# A nanobody against a Providencia ASCH domain-containing protein

The surface this nanobody covers is largely hydrophobic, with leucine, isoleucine and phenylalanine side chains beside lysines and exposed backbone groups. It is built from helices, strands and loops of an ASCH domain-containing protein from Providencia, and includes the end of the chain shown, which may be one domain of the protein.

Target sequence: MKKNKNENLAILLSIKPIHANRIISGLKTIEIRRKIGQKFRENMKIFIYASSPTKKLLGSAMIDKIVIRNKSEISDIELSSACLSRKDIMNYATGIESINLIYLKNVIPINKNITISDIRALGITVPQSFCYINTLAIS

Starting nanobody: EVQLVESGGGLVQPGGSLRLSCVGSGRGFGRYAVGWYRQAPGQEPEFLARITPLGEETYADSVKGRFTISRDLAKSTVYLQMDYLKPEDTAVYYCNADNRLRRLEAWGQGTQVTVSS

Modelled complex:
């Protein structure tokens, strides 16, 4: 499929504060999702937004790779990298068999107070899960 | 469109510090990436630092560790904190605002920084 020449995309990813902080600190190098967007790919930039009650942009990362795993086949190393127990993943994946493992690299903290209001002022609706951002609007 | 005014330049001794301000007027200042540049007489303009609408910072190698860019959106102001100043930092310092999506750009008039004994 031919790539759209005008798509300069990054991802704004909404994550619960404890997991968002773990990503920024380097403890969590894998983010787990039931669903991802069709345009998620290696080397795509992700902005890490910590959801309620934090409601702030904490930093950015790059997608290293995306792996689809049967929930029973996730390794102990992958669970540790996601900062999840096997019980956590089985509860999270209730009703589905496969999940997406998003490997992260090149994590960069943003040490400024970038709030939900600041993001909205750029015309970005803060998502429940994720949204795409036109990088021309933010670079 | 935005208009930019720099301030905070002056004379400082080697090893000293200065904080430059770039005040933007006009709607949508927070949608602009803002950068600092300098030009000494007889020299090419030099990029120093840039902050994006989402707060990402980049620095030229020549000033990394000594200069810090920051912004206060409530005041429509971007700052350049300059520490450990050297005589070779002597130049006119300019701020630039760039909105790549709308292809808009503005420059300030510049502020003189002189580092001398």

All structures and binding effects here are computed, not measured. Numbering is sequential along each chain, with no antibody scheme. Each trial mutates the incumbent, the best design so far, and is compared with it.

## Around the end of the target chain

What is the expected effect of Arg100Leu, at a CDR3 residue of the binder that rests against target Ser139? It is expected to diminish binding greatly. No reliable pose emerges, so the reason is an inference: this site may need a long, positively charged side chain.

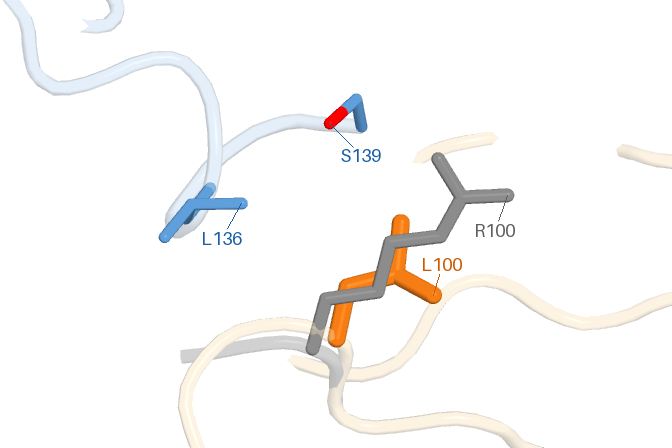
Arg100Leu laid onto the incumbent's pose, with the old side chain gray, the new one orange, and target Leu136 and Ser139 blue. The close-ups each come from a single predicted structure, whose polar contacts are dashed; the text counts only contacts that most of the models share.

Binder Arg50, in CDR2, hydrogen-bonds to the backbone of target Ser139. What is the verdict on Arg50Leu? The prediction is strongly detrimental. The variant cannot be placed with confidence, plausibly because a leucine side chain has no donor to keep that bond.

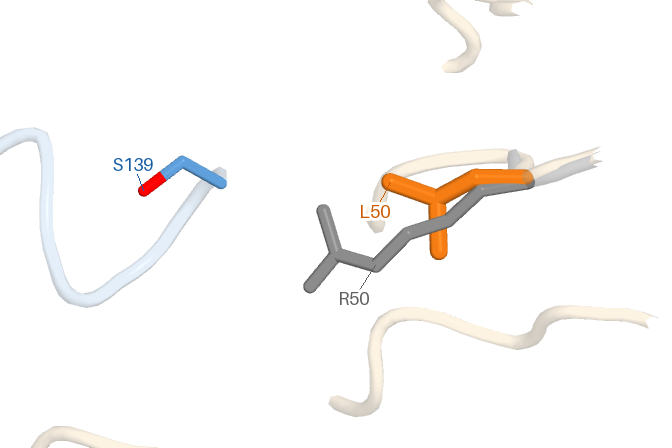
Arg50Leu laid onto the incumbent's pose, beside target Ser139.

Binder Gly55 only grazes target Ile110, Lys112 and Ile114, while Arg100 lies against target Ser139. Is Gly55Leu+Arg100Tyr likely to strengthen binding? No, it is predicted to weaken it greatly, and the pose is uncertain. Losing the charge at position 100 again may contribute, but this trial cannot separate the two mutations.

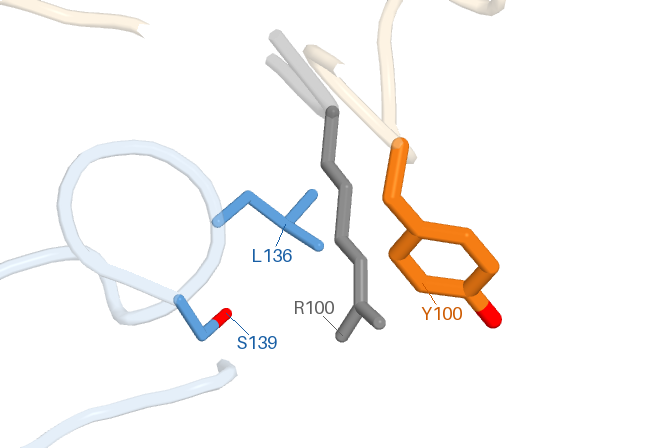
Arg100Tyr laid onto the incumbent's pose, with target Leu136 and Ser139.

Binder Pro53, in CDR2, packs against target Leu122 and Ile138. True or false: with Pro53Phe, the binder no longer matches the incumbent? True, it is predicted to bind far less well. There is no dependable pose. The aromatic ring may be too large for this spot, or the loop may need proline's restraint.

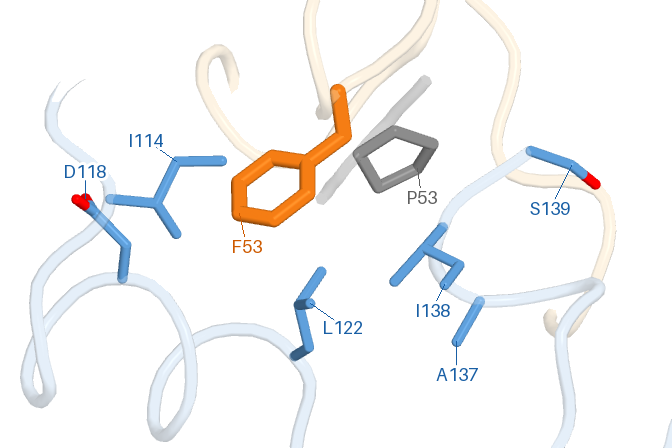
Pro53Phe among target Ile114, Asp118, Leu122, Ala137, Ile138 and Ser139.

## CDR2 beside target Lys112 and Ile114

What verdict would you give Gly55Pro, at the binder glycine that skims target Ile110, Lys112 and Ile114? Favourable: predicted binding goes up, and this variant becomes the incumbent. Pro55 packs against target Lys112 and Ile114, and binder Thr52 gains a hydrogen bond to the backbone of target Ile138. In exchange, binder Pro53 and Leu54 leave target Leu122, and Leu54 also leaves target Leu57. The proline ring probably adds a compact packing surface while steadying the loop.

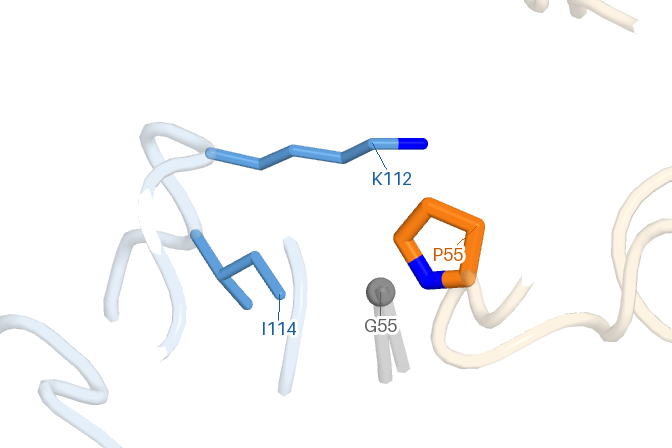
Gly55Pro with target Lys112 and Ile114.

Would Pro55Glu, replacing the ring that now meets target Lys112 and Ile114, make the binder better? Probably not; it looks worse in the prediction, so Pro55 stays. No trustworthy pose is found. Glutamate could in principle pair with the lysine, but that apparently does not make up for proline's shape and rigidity.

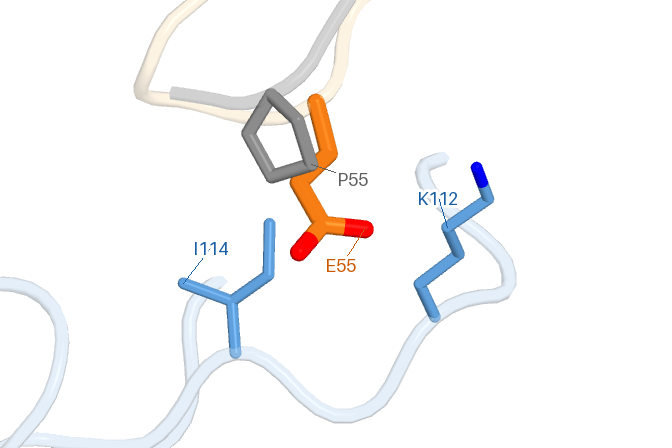
Pro55Glu with target Lys112 and Ile114.

## The CDR1 and CDR3 loops

Binder Gly30, in CDR1, has no lasting contact with the target. What effect should Gly30Arg have? It is expected to enhance binding, and it joins Pro55 in the incumbent. Arg30 lies against target Leu122 and hydrogen-bonds to the backbone of target Asp118. Its length probably lets it reach a helical surface that glycine leaves unused.

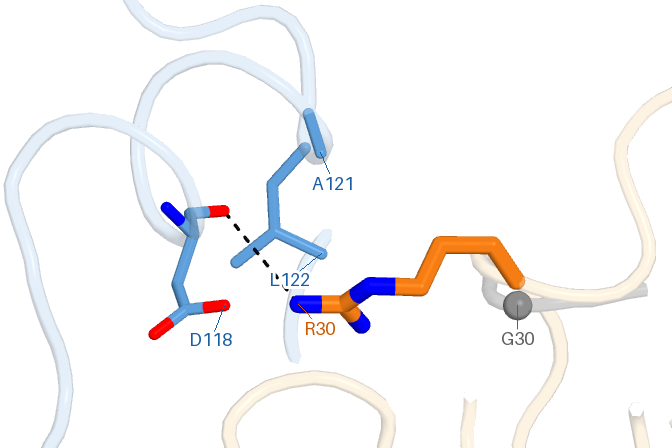
Gly30Arg with target Asp118, Ala121 and Leu122.

In this incumbent, binder Arg100 rests on target Leu136. What is the verdict on Arg100Lys? It is predicted to be neutral, and Arg100 is retained. Lysine keeps the Leu136 contact, although binder Arg30 loses its bond to target Asp118 and binder Arg31 its packing against target Leu122. Either long, positive side chain seems to serve where leucine does not.

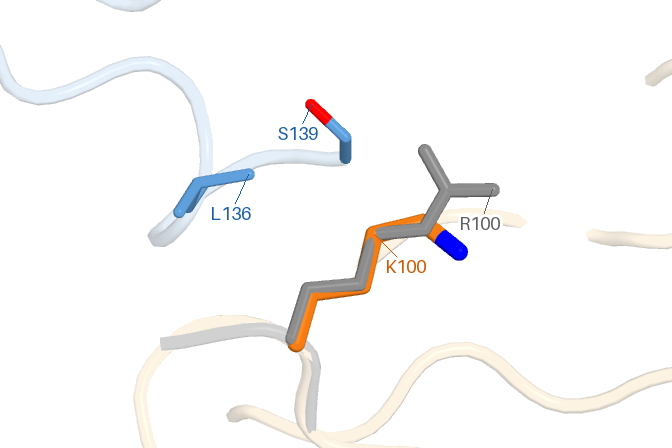
Arg100Lys with target Leu136 and Ser139.

Neither Asp98 nor Glu105, in the binder's CDR3, touches the target steadily. Is Asp98Glu+Glu105Ser likely to strengthen binding? Yes, the prediction improves, and both mutations are carried forward. The new residues make no steady contact either. Elsewhere, binder Pro53 gains packing against target Ser139, and Arg30 loses its bond to target Asp118. These contacts do not clearly explain the gain, and neither mutation can be credited alone.

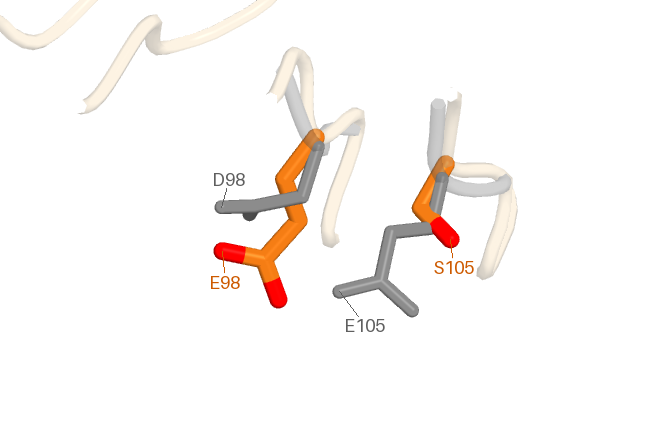
Asp98Glu+Glu105Ser, with no target residue close enough to be drawn.

## The surface under CDR1 and CDR2

Binder Leu54 now sits against target Ile114. True or false: Leu54Ile leaves the binder at least as good as the incumbent? False, it is predicted to bind far less well. Ile54 meets target Phe47 and Leu57 instead. Binder Glu56 gains a salt bridge to target Lys45, while binder Leu101 gains a backbone hydrogen bond with target Leu136 and loses contact with target Asn134. Branching closer to the backbone may shift the loop into a poorer fit despite the added bonds.

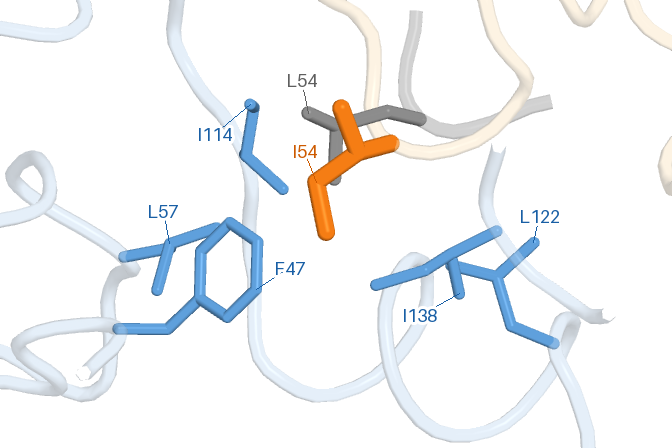
Leu54Ile with target Phe47, Leu57, Ile114, Leu122 and Ile138.

Binder Arg30 contacts target Leu122, and Pro55 contacts target Lys112 and Ile114. How would you judge Arg30Ile+Pro55Leu? Unfavourable: predicted binding falls steeply. Ile30 rests on target Ala121, and Leu55 keeps proline's partners. Binder Pro53 and Leu54 regain target Leu122, and Leu54 also meets target Phe47. However, binder Thr52 loses its bond to target Ile138, Pro53 leaves target Ser139, and Leu101 leaves target Asn134. A looser hold near the target's chain end may be the cost, though this trial alone assigns it to neither mutation.

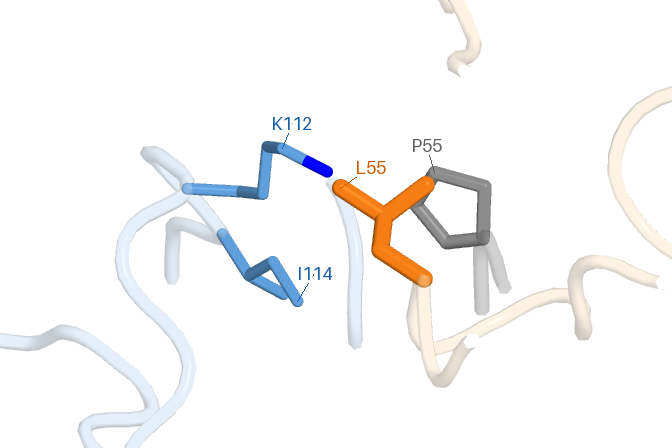
Pro55Leu, one of the paired mutations, with target Lys112 and Ile114.

Binder Glu57, in CDR2, forms a salt bridge with target Lys112. Would Glu57Ile improve the binder? Probably not; the computed result is far worse, with no convincing pose. Isoleucine cannot pair with the lysine's charge, which suggests that the bridge helps position CDR2.

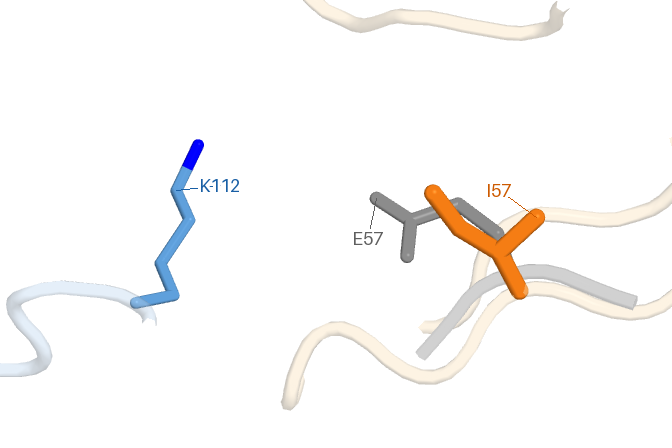
Glu57Ile beside target Lys112.

What should we expect from Arg30Gln, given that the binder's arginine lies against target Leu122? It is expected to reduce binding sharply. Gln30 only brushes target Ala121, and binder Pro53 loses its contact with target Ser139. Glutamine is shorter and uncharged, and its ability to hydrogen-bond appears insufficient here.

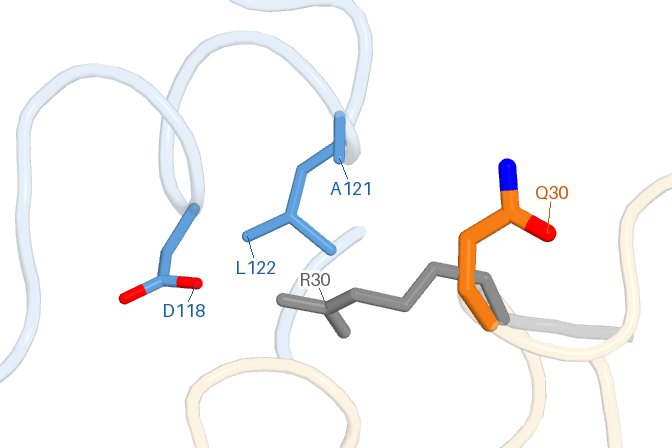
Arg30Gln with target Asp118, Ala121 and Leu122.

What is the verdict on Arg30Gly+Glu57Asp, which changes the binder residues that pack against target Leu122 and bridge to target Lys112, respectively? It is predicted to be highly detrimental, and no pose is reliable. Glycine reverses an earlier gain, and aspartate keeps the charge with less reach. Either could contribute, so the effect of aspartate alone remains unknown.

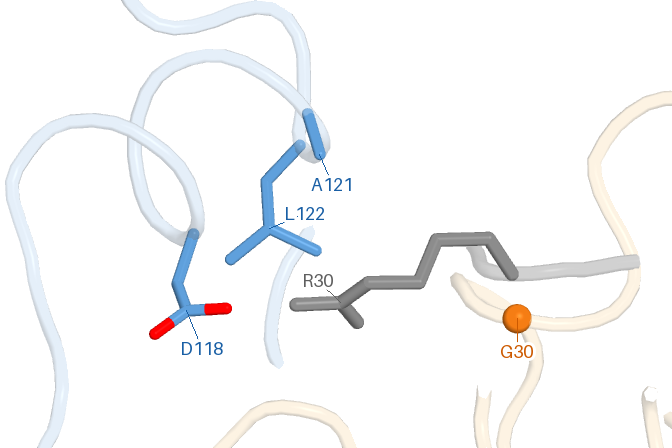
Arg30Gly laid onto the incumbent's pose, with target Asp118, Ala121 and Leu122.

Is Arg30Tyr, at the same contact with target Leu122, likely to strengthen binding? No, predicted binding is much weaker. Tyr30 settles on target Ala121. Neighbouring binder Arg31 loses both its hydrogen bond to that alanine's backbone and its packing against target Leu122, and binder Pro53 leaves target Ser139. The stiff ring may disturb Arg31, and size alone does not seem to replace arginine.

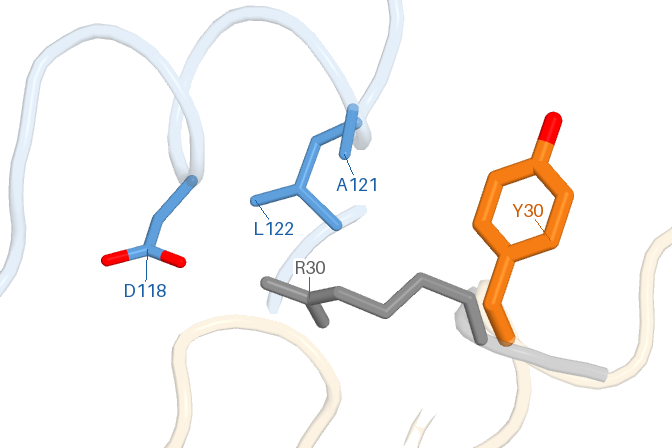
Arg30Tyr with target Asp118, Ala121 and Leu122.

Binder Pro55 still lies against target Lys112 and Ile114. True or false: with Pro55Leu alone, the binder no longer matches the incumbent? True, it is predicted to bind less well. Leu55 packs against target Lys112 and hydrogen-bonds to it through its own backbone, but no longer rests on Ile114. Binder Pro53 and Leu54 regain target Leu122, and Leu54 adds target Ile138. Once more, the binder loses the Thr52 bond and its Pro53 and Leu101 contacts with target Ser139 and Asn134, respectively, suggesting that proline holds a better loop shape. The drop is smaller than with Arg30Ile+Pro55Leu, so Arg30Ile probably adds harm of its own.

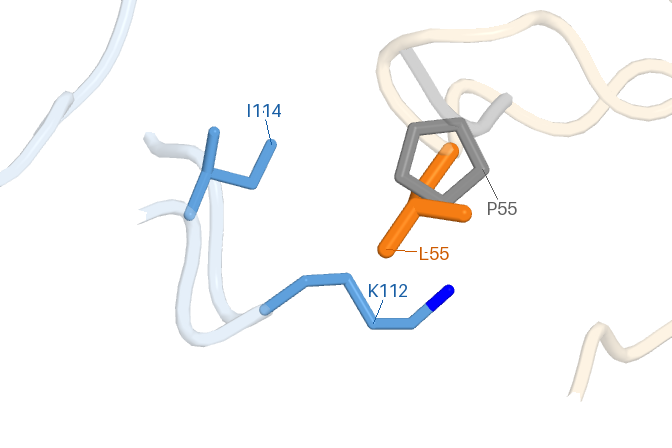
Pro55Leu with target Lys112 and Ile114.

## The whole interface

The best design carries Gly30Arg+Gly55Pro+Asp98Glu+Glu105Ser. It is predicted to bind far better than the starting nanobody, and its interface is modelled with confidence.

Final sequence: EVQLVESGGGLVQPGGSLRLSCVGSGRGFRRYAVGWYRQAPGQEPEFLARITPLPEETYADSVKGRFTISRDLAKSTVYLQMDYLKPEDTAVYYCNAENRLRRLSAWGQGTQVTVSS

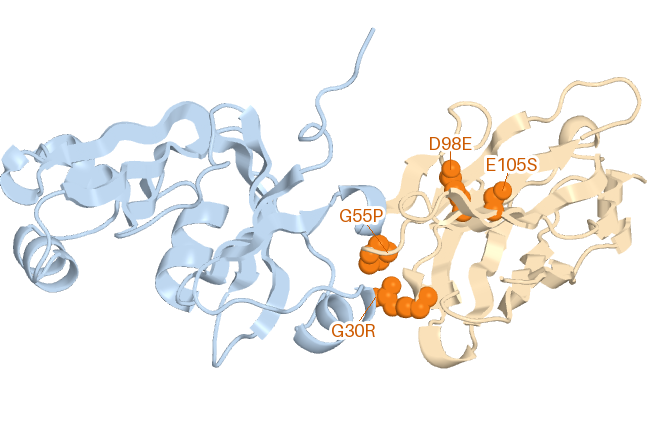
The final complex, with the target pale blue, the binder pale orange, and the side chains that differ from the start as orange spheres.

In CDR1, the predictions favor arginine at position 30, reaching target Leu122, beside an Arg31 that bonds to the backbone of target Ala121. The bond from Arg30 to target Asp118 appears dispensable, since the best design lacks it. In CDR3, they favor arginine or lysine at 100 against target Leu136, while Leu101, never mutated here, covers target Asn134, Leu136 and Ala137. Binder Glu98 and Ser105 are supported only as a pair.

In CDR2, the predictions favor a restrained loop with polar anchors. Binder Arg50 and Thr52 bond to the backbone of target Ser139 and Ile138, respectively, and Glu57 supplies a negative charge for target Lys112. Between them, binder Pro53 fits against the target's chain end, Leu54 against target Ile114, and Pro55 against target Lys112 and Ile114.

The predictions argue against the hydrophobic replacements tried at binder positions 30, 50, 57 and 100, against glutamine at 30, and against larger residues in place of either proline. Even isoleucine for Leu54 is disfavored, which suggests that this surface rewards a close match in shape more than added hydrophobic contact.